# Nanobody side chains at the surface of an archaeal DsrE/DsrF-like protein

The target is an archaeal protein of the DsrE/DsrF-like family.

Target sequence: MTNLLLVLSKDPYTTEIPNLVLDIGLNARTKKGSGVSLYLVEDGVTAARKSEFGNKLLDAKKKGIRILADDKAVQSRGLDGNLIPGVEIKEISALLDHIVEDNTKVAWF

Starting nanobody: QLQLVESGGGLVQAGGSMRLSCAASRNIDGYFMGWHRQAPGKQRELVAKIIKKYPSYADSVKGRFTISRDNTKNTVYLQMNSLKVEDTAVYYCAARALSGTDWYWGQGTQVTVSS

Predicted complex (target, then binder):
Amino acid sequence: MTNLLLVLSKDPYTTEIPNLVLDIGLNARTKKGSGVSLYLVEDGVTAARKSEFGNKLLDAKKKGIRILADDKAVQSRGLDGNLIPGVEIKEISALLDHIVEDNTKVAWF
Amino acid sequence: QLQLVESGGGLVQAGGSMRLSCAASRNIDGYFMGWHRQAPGKQRELVAKIIKKYPSYADSVKGRFTISRDNTKNTVYLQMNSLKVEDTAVYYCAARALSGTDWYWGQGTQVTVSS
């Protein structure tokens, strides 16, 4: 089974890229049954803030998409305590290990 | 297609420093890049890796080795400081496209650390 890792670095309130990435993930998850992880880095961590876009991520999570975020990006933006539930906070080294170890197809946005 | 050419290896005394370079034949932005090493009688091991601006290191080299890249030259570097005799190995540059499964390897460069 091929897993899909989507890395998102873009803020959802200034560009349409995060909406596109979410559509890609949902299509892979619901139509292909792929294991899908959304890994948030840099400004992409703002997508998981308690907000209108964050509600879209909650819905994606209910459909089986795993949501991860870079710990330093969250901390430096003051988002501790203001994220939707169920976001896994990880050091960035976990992303690189995931890429190498899991034979996962990766797309970086 | 992707070709990798290592340079910078040689002989160095323990405690010394050495910088390895890996020149790629094309843009490496969409590539996971790494440095592996193989000491005599040992399995090849990944010691440093980088994607975009994010590096990661094996515990045995953390704090002593630094991986970096120069996008304008399509080149990846390995700065090796505080070298130890156990760092003696052939060092290989390796790359894999994020969207693919094929690994591309350089020819390797010998690093010898003498006491």

The site on the target comprises helical residues Ile92, Ser93, Leu96, Asp97, Ile99 and Val100, strand residues Val41, Val106 and Trp108, and loop residues Glu42, Asn103, Thr104 and Lys105. Nothing here is measured: all structures and outcomes are computed.

Each trial makes replacements in the baseline, the best binder so far. Numbering is sequential along each chain and follows no antibody scheme.

## 1. Arg96→Tyr

Arg96→Tyr seems to hurt predicted binding badly. This CDR3 arginine hydrogen-bonds to the backbone of target Ile99, whereas the tyrosine variant cannot be placed reliably. A rigid phenol probably cannot mimic arginine's long, flexible reach.

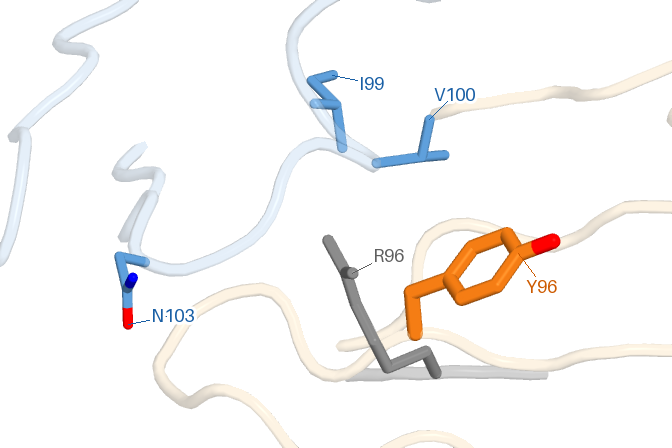
Arg96→Tyr beside target Ile99, Val100 and Asn103, with the old side chain gray, the new one orange and target residues blue. Only one of the repeated predictions is pictured each time, with dashes for its possible hydrogen bonds; some don't hold up in repeat predictions, and the text doesn't count them.

## 2. Lys52→Met

Given Lys52→Met, the variant is expected to fall far short of the baseline. Binder Lys52, in CDR2, rests against target Trp108; with methionine, no convincing complex emerges. The two are similar in length, so the charge may matter, as cations interact well with aromatic rings.

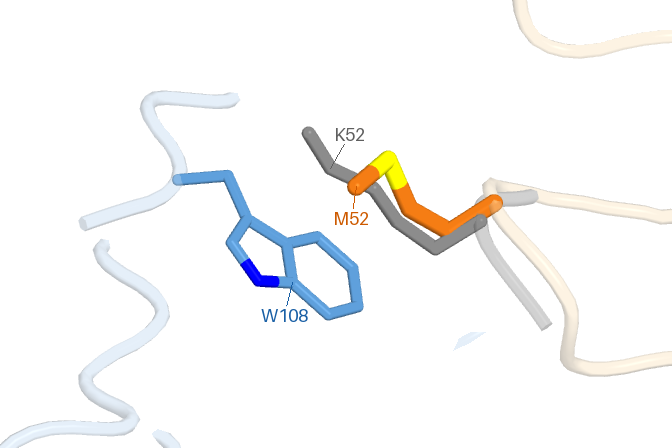
Lys52→Met beside target Trp108.

## 3. Leu98→Thr

Variant Leu98→Thr is predicted to be affinity-lowering. The CDR3 leucine lies against target Val106, and threonine leaves the binding mode uncertain. A shorter, more polar side chain presumably covers this nonpolar spot less well.

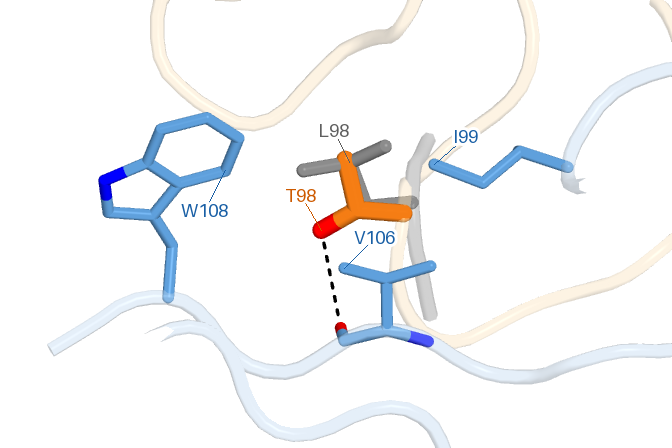
Leu98→Thr with target Ile99, Val106 and Trp108.

## 4. Phe32→Leu and Ile51→Leu

Together, Phe32→Leu and Ile51→Leu seem to help predicted binding. In CDR1, phenylalanine presses against target Ile99 and Val100, which the smaller leucine only grazes. In CDR2, Leu51 keeps isoleucine's contacts with target Leu96 and Trp108.

Binder Arg96 gains a hydrogen bond to the backbone of target Thr104, and binder Thr101 meets target Asn103. CDR3 may be settling closer, though this trial alone cannot credit either replacement. Both enter the baseline.

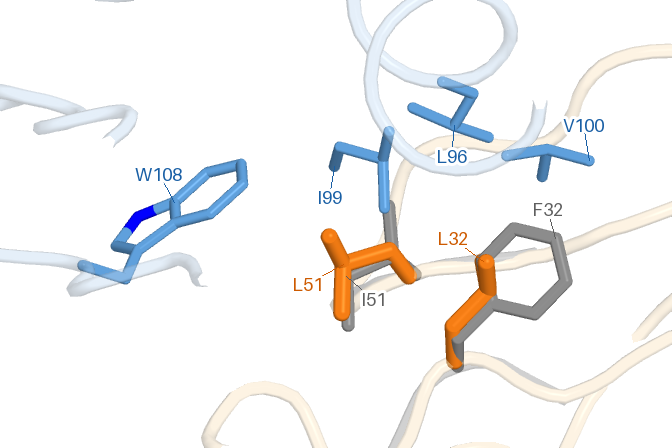
Phe32→Leu and Ile51→Leu with target Leu96, Ile99, Val100 and Trp108.

## 5. Arg96→Lys and Leu98→His

With Arg96→Lys and Leu98→His, binding is expected to be much weaker than the baseline's. Lysine preserves arginine's hydrogen bonds to the backbone of target Ile99 and Thr104. Histidine turns to target Trp108, giving up leucine's packing and backbone hydrogen bond with target Val106. That loss is a plausible cause, but the replacements are not tested separately.

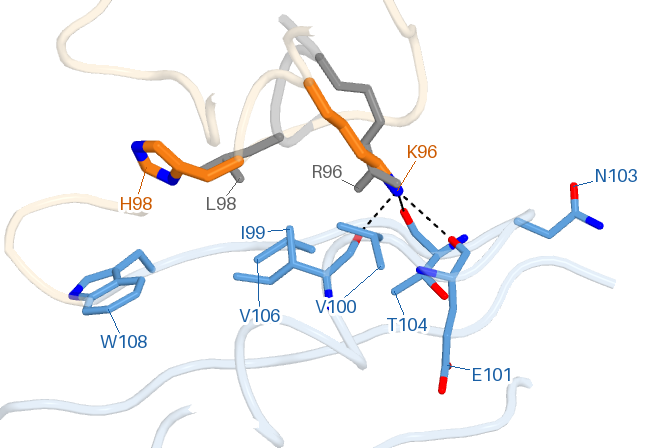
Arg96→Lys and Leu98→His near target Ile99, Thr104, Val106 and Trp108.

## 6. Lys49→Phe

Variant Lys49→Phe is modelled as affinity-enhancing and becomes the baseline. This CDR2 position loses its salt bridge to target Asp97 but still touches target Leu96, Asp97 and Val100. An aromatic ring likely suits this largely nonpolar helix face.

Binder Ser56 now hydrogen-bonds to that aspartate, perhaps compensating. Binder Arg96 also trades its hydrogen bond to target Ile99 for one to target Asn103.

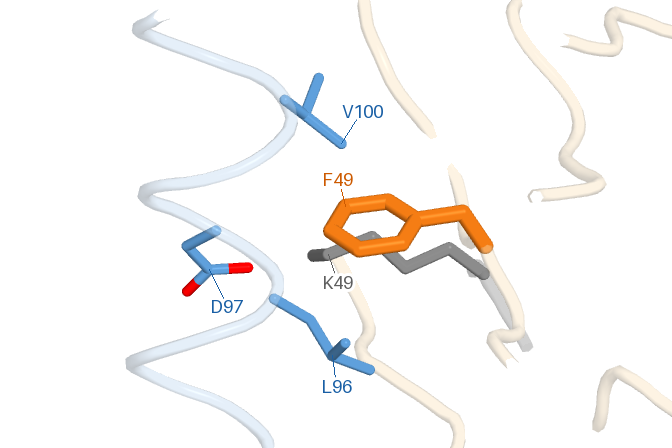
Lys49→Phe with target Leu96, Asp97 and Val100.

## 7. Arg96→Ile

Arg96→Ile appears to damage predicted binding severely. Arginine hydrogen-bonds to target Asn103 and the backbone of target Thr104; the isoleucine variant has no dependable placement. Its short hydrocarbon side chain can make neither bond, which probably explains the drop.

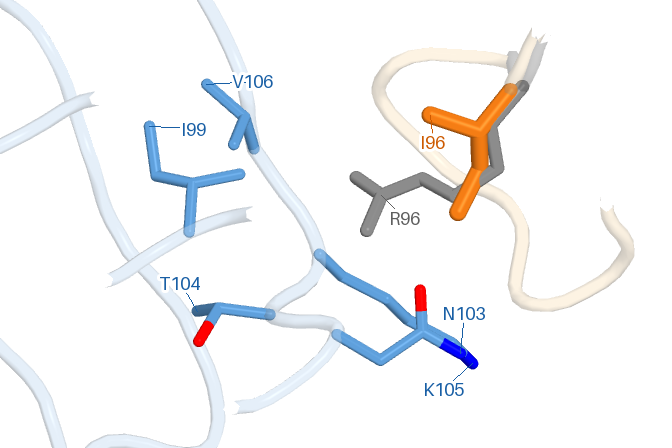
Arg96→Ile, laid onto the earlier design's pose, near target Ile99, Asn103 and Thr104.

## 8. Leu51→Ile

Given Leu51→Ile, the variant is expected to surpass the baseline, and it is carried forward. The restored isoleucine keeps contact with target Leu96 and Trp108 and adds target Ile99, so its branching seems to fit better. This hints that Phe32→Leu drives the gain in trial 4, although binder position 49 has changed in between.

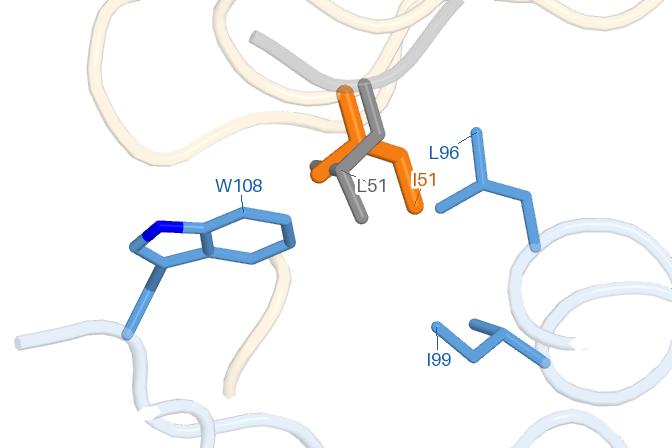
Leu51→Ile among target Leu96, Ile99 and Trp108.

## 9. Phe49→Leu

Variant Phe49→Leu is computed to be strongly affinity-lowering. Leucine still touches target Leu96 and Val100, but binder Ile51 parts from target Ile99. The hydrogen bonds from binder Ser56 to target Asp97 and from binder Arg96 to target Asn103 also vanish. The ring may help seat the whole interface.

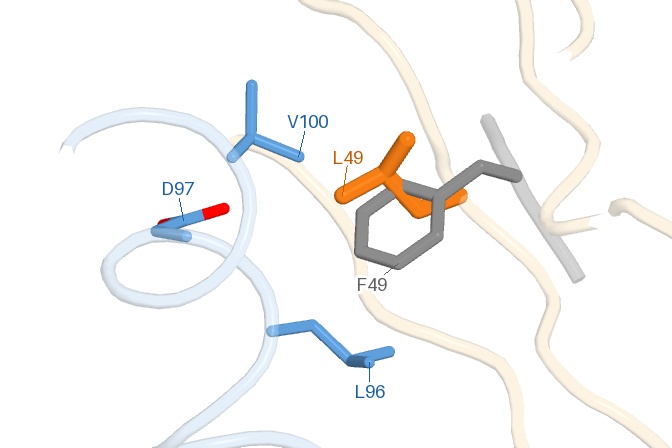
Phe49→Leu with target Leu96, Asp97 and Val100.

## 10. Phe49→Leu and Gly100→Asp

Phe49→Leu with Gly100→Asp seems to hurt predicted binding greatly. In CDR3, aspartate only brushes target Lys105, as glycine does, so the opposite charges yield no salt bridge. Leucine keeps the ring's partners, while the losses of trial 9 recur. The aspartate offers no evident rescue.

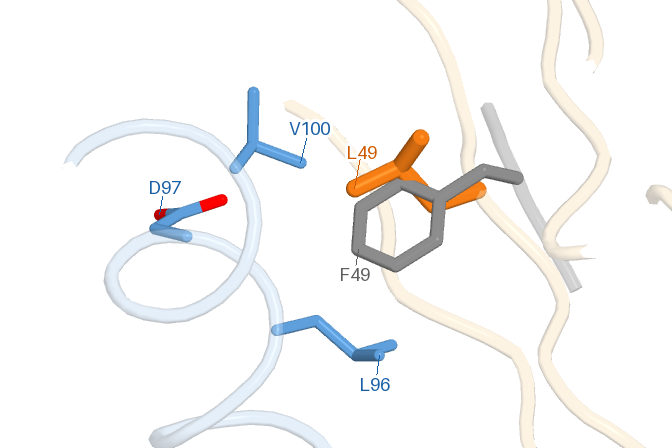
The Phe49→Leu replacement of this pair, with target Leu96, Asp97 and Val100.

## 11. Ser56→Pro

With Ser56→Pro, the variant is expected to bind far less well than the baseline. The CDR2 serine touches target Leu96 and hydrogen-bonds to target Asp97; proline gives no trustworthy complex. It lacks the hydroxyl and restricts the backbone, and either could be responsible.

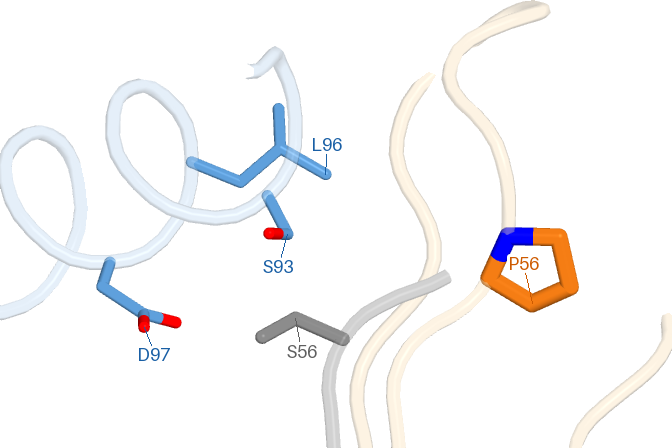
Ser56→Pro, laid onto the earlier design's pose, with target Ser93, Leu96 and Asp97.

## 12. Ile51→Phe

Variant Ile51→Phe is predicted to lower affinity sharply. Isoleucine nestles among target Leu96, Ile99 and Trp108, while phenylalanine retains only the tryptophan. Binder Lys53 also loses its salt bridge to target Glu42. The ring is probably too bulky here and displaces CDR2.

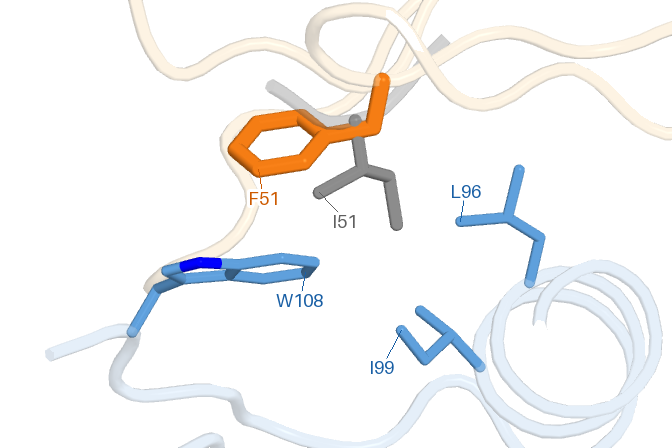
Ile51→Phe among target Leu96, Ile99 and Trp108.

## 13. Tyr54→Pro

Tyr54→Pro looks very harmful to predicted binding. The CDR2 tyrosine hydrogen-bonds to target Glu42 and leans on target Ile92 and Trp108. Proline makes no consistent contact, and the binder sits differently. Tyrosine's ring and hydroxyl apparently help fix the orientation.

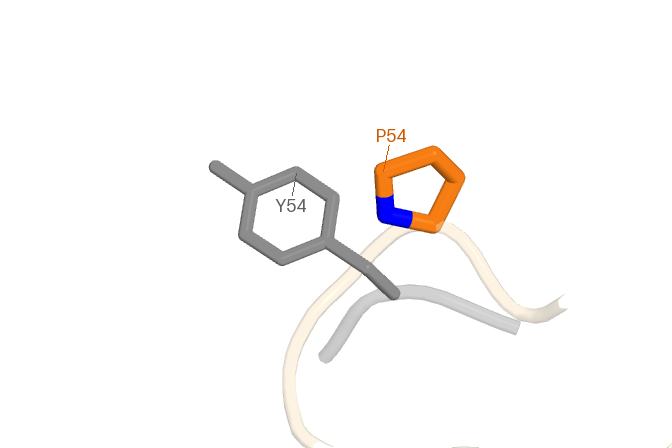
Tyr54→Pro, with the old binder laid onto the new pose and no target residue close enough to draw.

## 14. Phe49→Tyr

Given Phe49→Tyr, binding is expected to fall far below the baseline's. Tyrosine keeps contact with target Val100 but leaves target Leu96, and binder Ile51 loses target Ile99. The added hydroxyl may be hard to accommodate against a nonpolar surface.

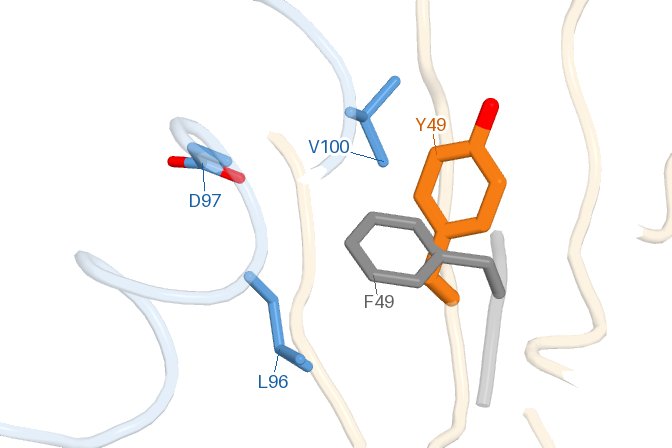
Phe49→Tyr with target Leu96, Asp97 and Val100.

## 15. Phe49→Val and Leu98→Tyr

The variant with Phe49→Val and Leu98→Tyr is modelled as strongly affinity-lowering. Valine still meets target Leu96 and Val100, and tyrosine preserves the packing and backbone hydrogen bond with target Val106. Binder Ile51 shifts from target Ile99 to Val106, and binder Ser56 picks up target Ser93. These contacts neither explain so large a drop nor single out a replacement.

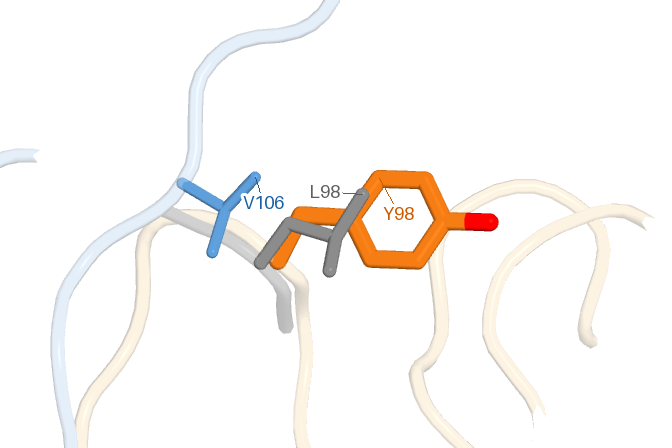
The Leu98→Tyr replacement of this pair, beside target Val106.

## 16. Leu98→Ile and Thr101→Ser

Leu98→Ile with Thr101→Ser seems to weaken predicted binding greatly. Isoleucine contacts target Trp108 in place of Val106, losing the backbone hydrogen bond. Serine keeps neither threonine's hydrogen bond to target Asn103 nor its packing against target Asn103 and Lys105. Binder Lys53 and Ser56 lose polar links too. CDR3 may have slipped, through either replacement or both.

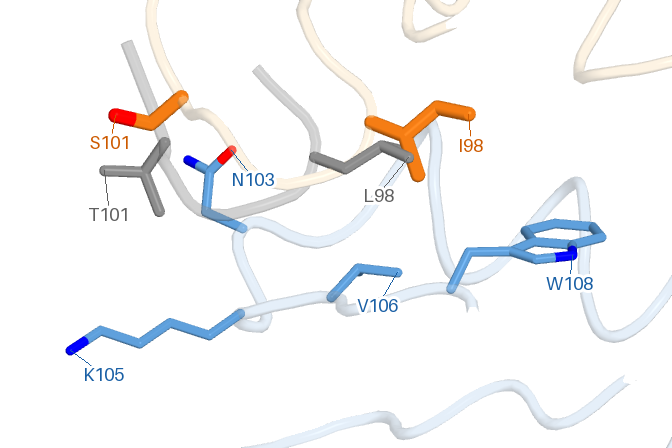
Leu98→Ile and Thr101→Ser with target Asn103, Lys105, Val106 and Trp108.

## 17. Phe49→Asn

Given Phe49→Asn, the variant is expected to trail the baseline by a wide margin. Phenylalanine sits against target Leu96 and Val100, whereas asparagine merely skims them and target Asp97. It is probably too small and polar for this patch.

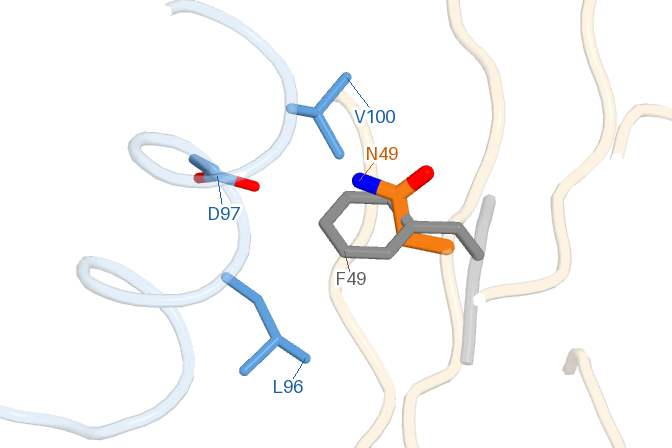
Phe49→Asn with target Leu96, Asp97 and Val100.

## What the target wants from a binder

The best design is that of trial 8, predicted to bind far better than the start. It carries Phe32→Leu and Lys49→Phe, with isoleucine back at position 51.

Final sequence: QLQLVESGGGLVQAGGSMRLSCAASRNIDGYLMGWHRQAPGKQRELVAFIIKKYPSYADSVKGRFTISRDNTKNTVYLQMNSLKVEDTAVYYCAARALSGTDWYWGQGTQVTVSS

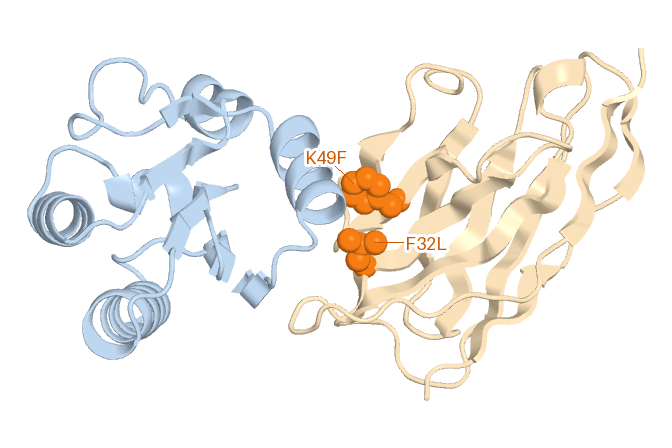
The final complex, with the target pale blue, the binder pale orange and side chains that differ from the start as orange spheres.

The predictions favor a closely fitted nonpolar center, with binder Phe49 on target Leu96 and Val100, and binder Ile51 among target Leu96, Ile99 and Trp108. Leucine at binder position 32 has only indirect support.

Around this center, they favor side chains that can make polar or charged contacts. In CDR2, Lys52 lies on target Trp108, Lys53 and Tyr54 engage target Glu42, and Ser56 bonds to target Asp97. In CDR3, Arg96 reaches target Asn103 and Thr104, while the nonpolar Leu98 covers target Val106 and pairs with its backbone. Binder Thr101 and Trp103 also bond to target Asn103, though they, like binder Lys53, are never varied alone.

On the binder, the predictions argue against smaller or more polar residues at 49, a bulky ring at 51, methionine at 52, proline at 54 or 56, tyrosine or isoleucine at 96, and threonine at 98. Even conservative replacements deserve care, since a side chain can keep its own contacts while its neighbors lose theirs.